User: How does this antibody Fv sit on its target, a STAS/SEC14 domain-containing protein from Pontibacter?

Target: MSNIQEHANLKSPIAVAKTDCYELLYREDFNRIYFKIIGFWKNAGVVPDITKDLDKALELTAAGFSLLADMSGMVTHPQELNELHTQLQKRLLTAGLAYGAYIESTDKIANFQLEQTIQTSQINLKPFKSHLEAEEWLRNITAL

Starting design: VH: EVQLVESGGGLVQPGGSLRLSCAASGFTFGNNPMHWVRQAPGKGLEWVASIRPNLGSIYYADSVKGRFTISADTSKNTAYLQMNSLRAEDTAVYYCARRSSHYYGFYWGQGTLVTVSS VL: DIQMTQSPSSLSASVGDRVTITCRASQSIYNFLAWYQQKPGKAPKLLIYSASRLESGVPSRFSGSRSGTDFTLTISSLQPEDFATYYCQQQFDAPLTFGQGTKVEIK

Predicted complex (target, then binder):
């Protein structure tokens, strides 16, 4: 397929942040942020740098960047963190996110939580069950 | 300022060929997908084909697949639509378009008329 | 293919009227929807992107909203320059299909 040729010219991702609670990578060749949410966060104090780290990733992007958010390892967070998730999503939207995909958690309650924050932020994300499906969709639609 | 200028339209008989051009200026040509969209007289808009010049990714509507070829020349900042085996139903104004600065909607050229008639 | 169904096909309105145009997607497209204005003999012009975001230079009387697969374009107080045909377009998956259009005519 035409999109397979993009992988033959891949560059190493830029690791923006790697913590026990999240990871942020940027791929210049795709203009794409990869944002992984990991595990249970008891409060905002366990992710004190997350907004600063997201801003570092956003500074690397060009206009029309895409997002692959991996929520597969997320466990339901306390409701007080809904505001943090919503603010991060609004930050992505305001920065000019074009297309976003997320990989659903196996925790069904976490998925409902994410959907509520997405409705509040109005961020434009499509859910997927696997990384492969999300990456394929992003590859195809960003080529358009 | 971003400009898209189509050319190459005209009158052609069924079964004939035409090549449309879309000259682009005011943006980085290879980083933005280029599109052709057509509008038959008195009808709505129909997406036809897309290309992302730097990546070579190409897509066609089923109605034109196998007959139309989209291409781009990044050195000339120009996209092309080669139309072969033309049919009466291909009669339309052909617009070229690019994504907006937000990568969501289209900015359009002025269009070029293609008439396929005996 | 994702079908976009616009309604009404046409409407008559007076200057100052509130006008509402709807577009329904045949499946979820989330907020990947654009609205265009087209005047006779002219190319379409982008009004709304991402379902509800106003394009730069577009008057604030234009707005867009989404409820599920239903999308609405609203003109709060119709002006003489707003008599045109309006199209929605889904930007979610190829082919990037358009609604059939809504012609807004002077009453």
């Amino acid at each position: 397929m035409s999109n397979i040729q993009e992988h033959a010219n891949l560059k190493s991702p830029i690791a923006v942040a790697k913590t026990d609670c999240y990871e942020l990578l940027y791929r210049e060749d795709f203009n794409r942020i990869y944002f992984k949410i990991i595990g249970f966060w008891k409060n905002a104090g366990v992710v004190p740098d997350i907004t600063k780290d997201l801003d570092k990733a956003l500074e690397l992007t060009a206009a029309g960047f895409s997002l692959l958010a991996d929520m597969s390892g997320m466990v339901t967070h306390p409701q007080e963190l809904n505001e943090l998730h919503t603010q991060l999503q609004k930050r992505l939207l305001t920065a000019g996110l074009a297309y976003g995909a997320y990989i659903e958690s196996t925790d069904k309650i976490a998925n409902f939580q994410l959907e509520q924050t997405i409705q509040t932020s109005q961020i434009n994300l499509k859910p997927f069950k696997s990384h492969l499906e999300a990456e394929e969709w992003l590859r195809n639609i960003t080529a358009l | 300022e971003v400009q898209l200028v189509e050319s190459g339209g005209g009158l052609v008989q069924p079964g004939g060929s035409l090549r449309l051009s879309c000259a682009a200026s005011g943006f980085t040509f290879g980083n933005n997908p280029m599109h052709w969209v057509r509008q038959a007289p008195g009808k709505g808009l129909e997406w036809v084909a897309s290309i992302r010049p730097n990546l070579g990714s190409i897509y066609y509507a089923d109605s034109v697949k196998g007959r139309f070829t989209i291409s781009a020349d990044t050195s000339k900042n120009t996209a092309y639509l080669q139309m072969n085996s033309l049919r009466a139903e291909d009669t339309a104004v052909y617009y070229c378009a690019r994504r907006s600065s937000h990568y969501y909607g289209f900015y359009w050229g002025q269009g070029t008329l293609v008439t396929v008639s005996s | 293919d994702i079908q976009m169904t616009q309604s009404p096909s046409s409407l008559s309105a007076s200057v100052g009227d509130r006008v509402t145009i709807t577009c329904r997607a045949s499946q979820s497209i989330y907020n990947f929807l654009a609205w265009y204005q087209q005047k006779p003999g002219k190319a379409p012009k982008l009004l709304i992107y991402s379902a509800s975001r106003l394009e730069s230079g577009v008057p604030s009387r234009f707005s867009g909203s989404r409820s599920g697969t239903d999308f609405t374009l609203t003109i709060s107080s119709l002006q003489p320059e707003d008599f045109a045909t309006y199209y929605c377009q889904q930007q979610f998956d190829a082919p990037l299909t358009f609604g059939q259009g809504t012609k807004v005519e002077i009453k």

Reply: All structures and binding outcomes here are computed predictions, not measurements. Numbering is sequential along each chain, and residues without a VH or VL label belong to the target.

VH P33, VH H35, VH Y59 and VL L96 surround the target's last residue, L144. VH R99 hydrogen-bonds to that residue's backbone and to Y99. VL Y30 lies against K126 and P127, and VL F32 against Y99, N124 and W137.

User: VL D93 grazes I141. Does D to Y at position 93 improve on the starting design?

Reply: No, predicted binding declines. The variant has no reliable pose, so it is only a guess that the ring is too bulky here.

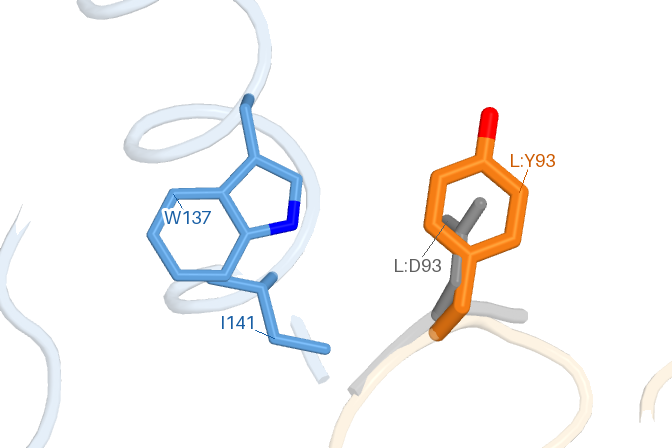
D to Y at VL position 93, with the old side chain gray, the new one orange, and target W137 and I141 blue. Dashes in these pictures mark polar contacts in a single prediction; the discussion ignores those that don't recur across predictions.

User: VH R52 hydrogen-bonds to the T142 backbone and rests on A143. If I order R to K at position 52, should I expect better or worse binding?

Reply: Better; predicted binding improves, making this the current lead. Lysine keeps both contacts and the positive charge, so the contacts don't explain the gain.

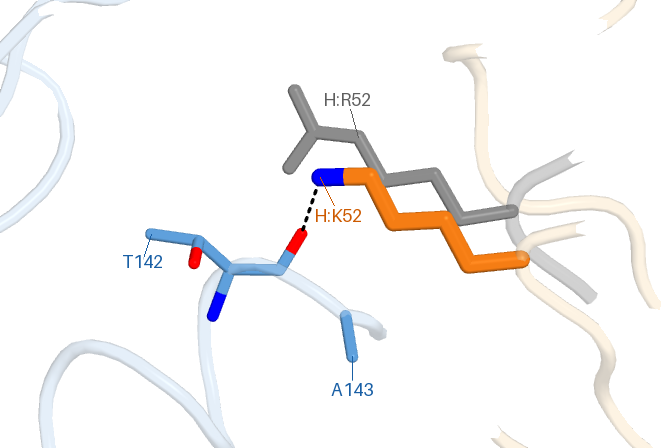
R to K at VH position 52, with target T142 and A143.

User: Should I avoid K to I at VH position 52 with F to V at VL position 32? The lysine touches T142 and A143, the phenylalanine Y99, N124 and W137.

Reply: Yes, modelled binding drops sharply, leaving no dependable pose. Valine may be too small to replace the ring, and isoleucine's side chain cannot hydrogen-bond, but neither edit is isolated.

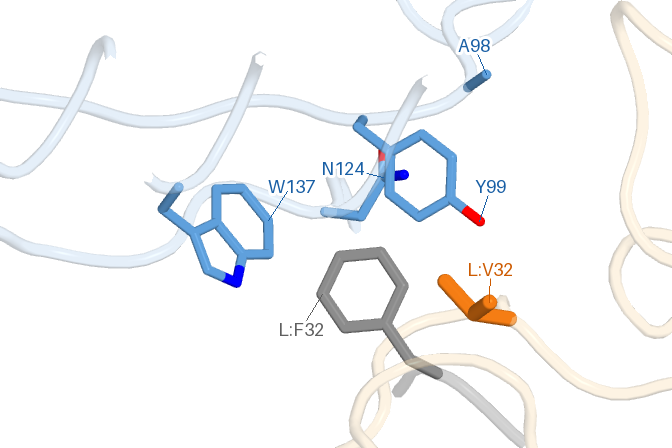
F to V at VL position 32, with target A98, Y99, N124 and W137.

User: VH S50 just brushes L144. Does S to R at position 50 improve on the current lead?

Reply: No, predicted binding is far weaker, and the placement is uncertain. Arginine probably crowds the space around L144.

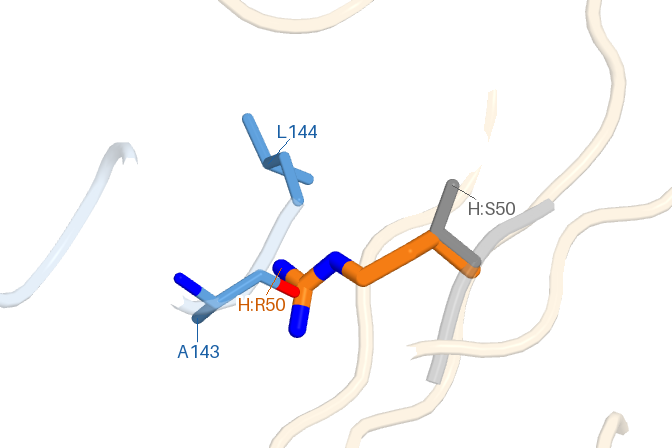
S to R at VH position 50, overlaid on the earlier pose, with target A143 and L144.

User: VH Y103 contacts A98, Y99 and T142, hydrogen-bonding to the T142 backbone. Is Y to H at position 103 a better or worse variant to order?

Reply: Better; computed binding improves, and the edit is kept. Histidine makes no consistent target contact, but VH Y104 now reaches Y99 and T142, and VH R99 bonds to the I141 backbone. The smaller ring may let its neighbours settle closer.

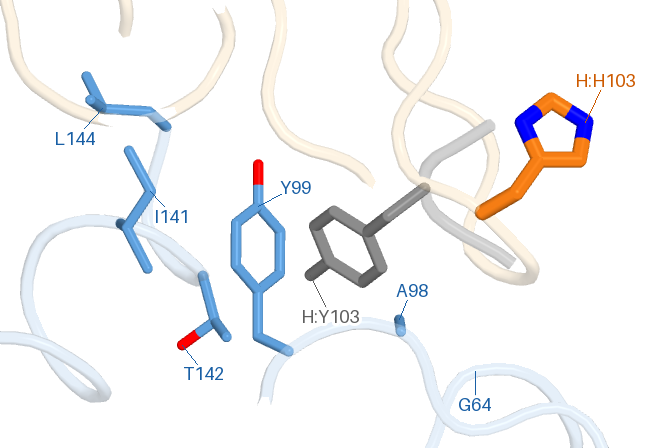
Y to H at VH position 103, with target residues including A98, Y99, I141 and T142.

User: VH G30 has no stable contact with the target. Should G to S at position 30 be avoided?

Reply: Not necessarily; it's predicted to be neutral, and the current lead stays. Serine also lacks a stable contact, which likely explains why little changes.

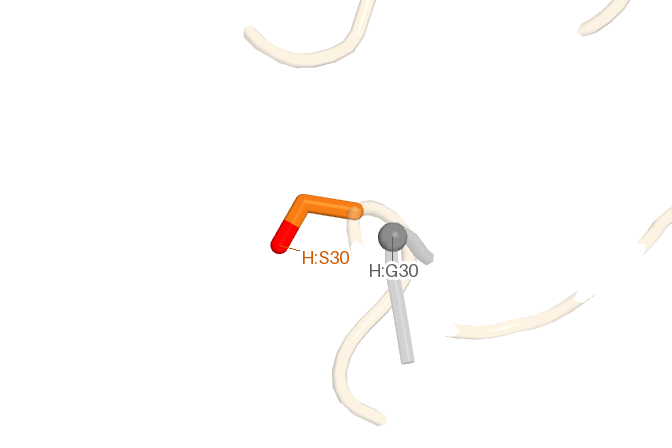
G to S at VH position 30, with no target residue near enough to draw.

User: VH S57 skims A143, and VL L96 sits against L144. Does S to G at VH position 57 with L to Y at VL position 96 improve binding?

Reply: No, predicted binding falls steeply, with no trustworthy pose. Tyrosine might crowd L144, or glycine might loosen its loop.

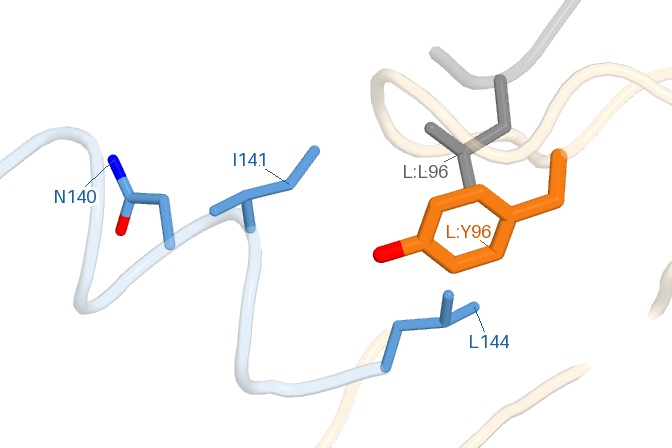
L to Y at VL position 96, with target N140, I141 and L144.

User: VH R99 bonds to Y99 and the I141 and L144 backbones, while VL F32 covers Y99, N124 and W137. Would R to N at VH position 99 with F to Y at VL position 32 bind better or worse?

Reply: Far worse in the prediction, and no clear pose emerges. Asparagine lacks arginine's reach and charge, though the added tyrosine hydroxyl could also be responsible.

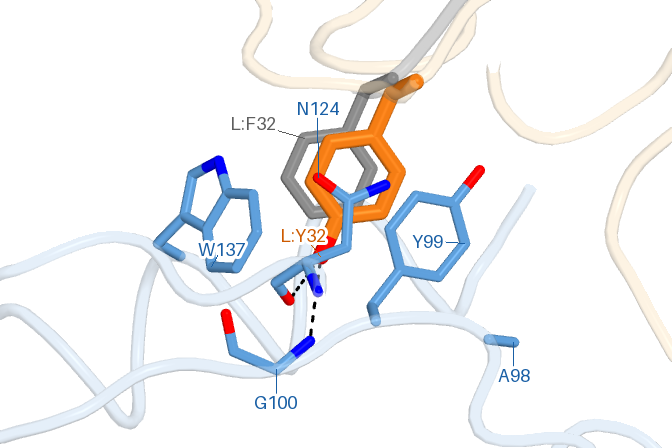
F to Y at VL position 32, with target residues including Y99, N124 and W137.

User: VH Y104 rests on A98, Y99 and T142. Should I avoid Y to F at position 104?

Reply: Yes, expected binding drops greatly. The ring now meets Y99, I141 and L144, and VL F32 gains I141. VH R99 loses its hydrogen bonds to Y99 and L144, and VL Q91 its backbone bond to Y99. Removing the hydroxyl seems to reposition the ring, though which change costs most is unclear.

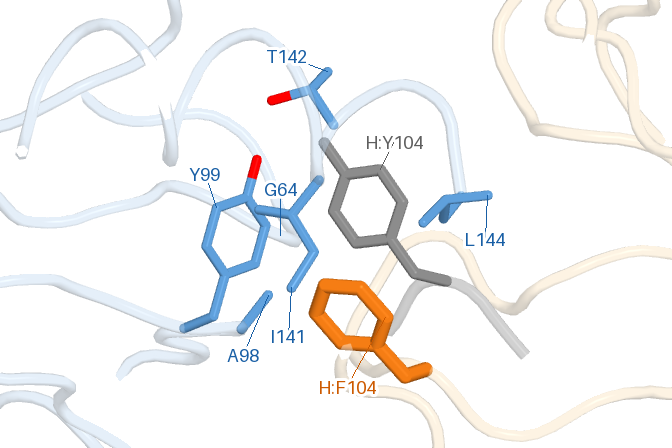
Y to F at VH position 104, with target residues including A98, Y99, I141 and L144.

User: Does replacing that same tyrosine another way, Y to P at VH position 104, improve on the current lead?

Reply: No, modelled binding is much poorer, without a reliable pose. Proline may distort the loop while giving up the tyrosine's packing.

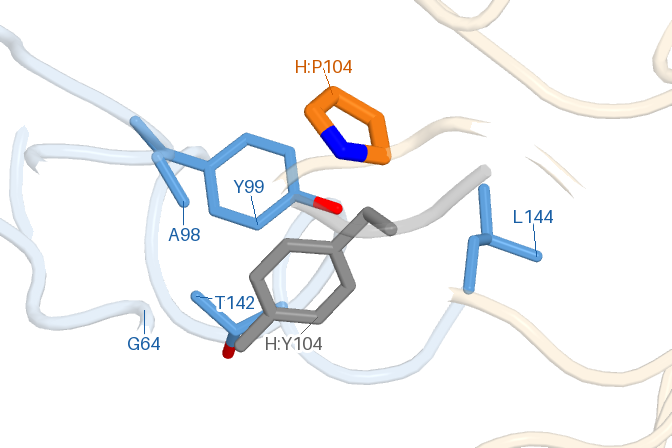
Y to P at VH position 104, with target residues including A98, Y99 and T142.

User: VL D93 still only grazes I141. Made on the current lead, is D to Y at position 93 better or worse?

Reply: Far worse for predicted binding, again with an uncertain pose. The repeat suggests this site disfavors the ring or benefits from the acid.

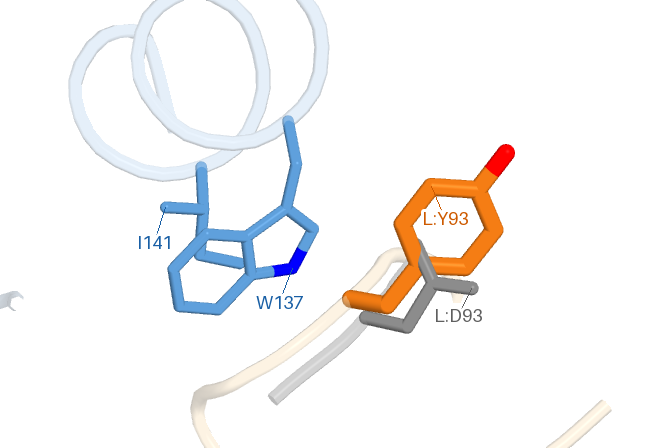
D to Y at VL position 93, overlaid on the earlier pose, with target W137 and I141.

User: Should I avoid N to S at VH position 54 with Y to T at VH position 104? The asparagine has no lasting target contact, and the tyrosine touches A98, Y99 and T142.

Reply: Yes, computed binding plunges, and the pose is unresolved. Threonine may be too short to fill the tyrosine's place, but the two effects can't be separated.

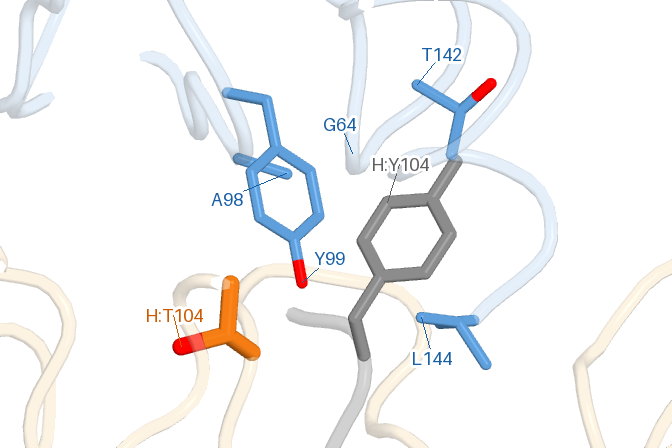
Y to T at VH position 104, with target residues including A98, Y99 and T142.

User: VL F92 lies against K126 and W137, its backbone bonding to W137. Does F to M at position 92 improve binding?

Reply: Yes, predicted binding improves, and this becomes the current lead. Methionine keeps the K126 contact and the backbone bond but no longer packs against W137. VL D93 gains a salt bridge with K126 and a hydrogen bond to W137, perhaps because the flexible side chain makes room.

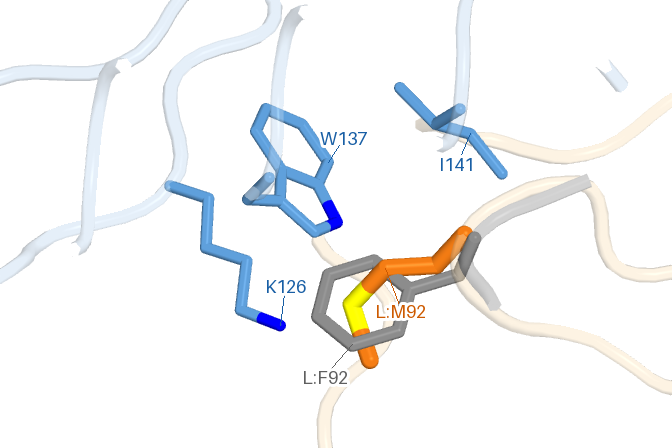
F to M at VL position 92, with target K126, W137 and I141.

User: VL Y30 leans on K126 and P127, and VL S50 brushes N124. I'm considering Y to D at position 30 with S to R at position 50. Better or worse?

Reply: Much worse; predicted binding drops, with no convincing pose. Lost aromatic packing, arginine's bulk or both could be the cause.

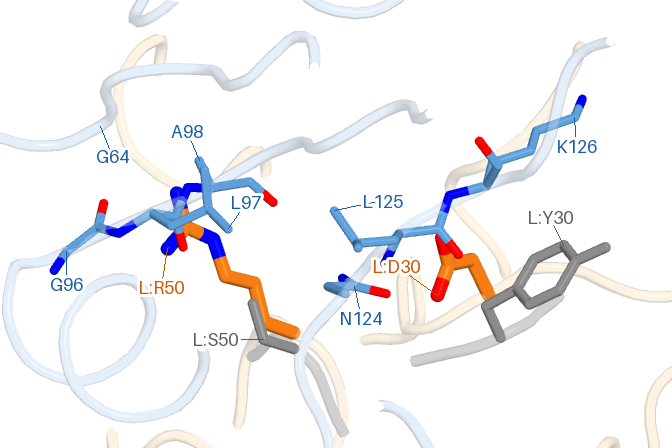
Y to D at VL position 30 and S to R at VL position 50, overlaid on the earlier pose, with target residues including A98, N124 and K126.

User: Should I avoid Y to L at VH position 104 with Q to L at VL position 91? The tyrosine contacts A98, Y99 and T142, and the glutamine's backbone bonds to Y99.

Reply: No, the pair boosts predicted binding and is kept. VH L104 nestles against Y99 and I141, while VL L91 skims I141. VH K52 gains packing against T142, and VH Y59 a hydrogen bond to N140. VH R99 trades its bonds to Y99 and L144 for one to the T142 backbone.

The phenylalanine variant loses those same two bonds, so their loss alone probably doesn't explain its drop. The leucines may suit this hydrophobic patch, but neither can take sole credit.

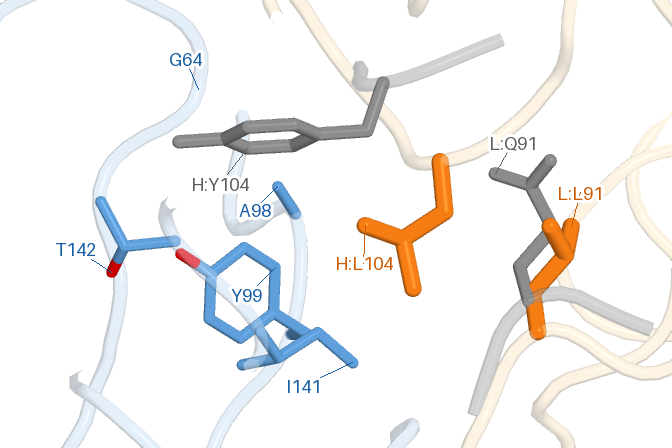
Y to L at VH position 104 and Q to L at VL position 91, with target residues including Y99, I141 and T142.

User: Which design is best overall?

Reply: The current lead, predicted to bind far better than the start, with a confidently modelled interface. It carries VH K52, VH H103, VH L104, VL L91 and VL M92.

Final design: VH: EVQLVESGGGLVQPGGSLRLSCAASGFTFGNNPMHWVRQAPGKGLEWVASIKPNLGSIYYADSVKGRFTISADTSKNTAYLQMNSLRAEDTAVYYCARRSSHHLGFYWGQGTLVTVSS VL: DIQMTQSPSSLSASVGDRVTITCRASQSIYNFLAWYQQKPGKAPKLLIYSASRLESGVPSRFSGSRSGTDFTLTISSLQPEDFATYYCQQLMDAPLTFGQGTKVEIK

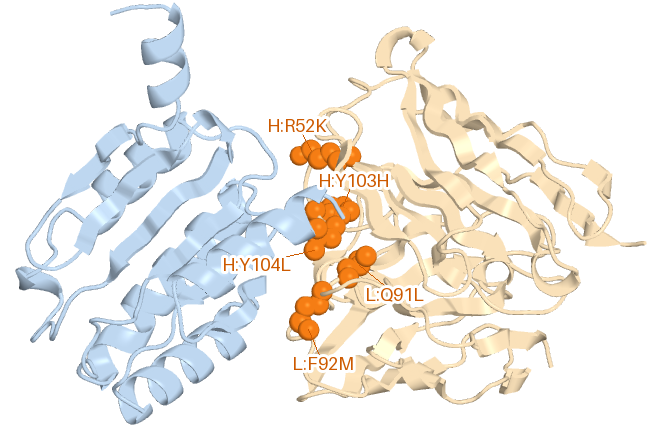
The final complex, with the target pale blue, the binder pale orange and side chains that differ from the start as orange spheres.

User: What does this target want from a binder?

Reply: The predictions favor a snug enclosure for L144, built from VH P33, VH H35, VH Y59, VL A94 and VL L96, with the long VH R99 bonding to the nearby backbone and lysine at VH 52. They favor aromatic packing by VL Y30 and VL F32 around K126, and flexible VL M92 beside acidic VL D93, which engages K126 and W137. Near Y99 and I141, they favor histidine over tyrosine at VH 103, and leucines together at VH 104 and VL 91.

They disfavor arginine at VH 50, tyrosine at VL 93, and phenylalanine or proline at VH 104. Replacing VH R99, VL Y30, VL F32 or VL L96 also looks risky, as do threonine at VH 104 and arginine at VL 50, though that evidence comes only from paired edits.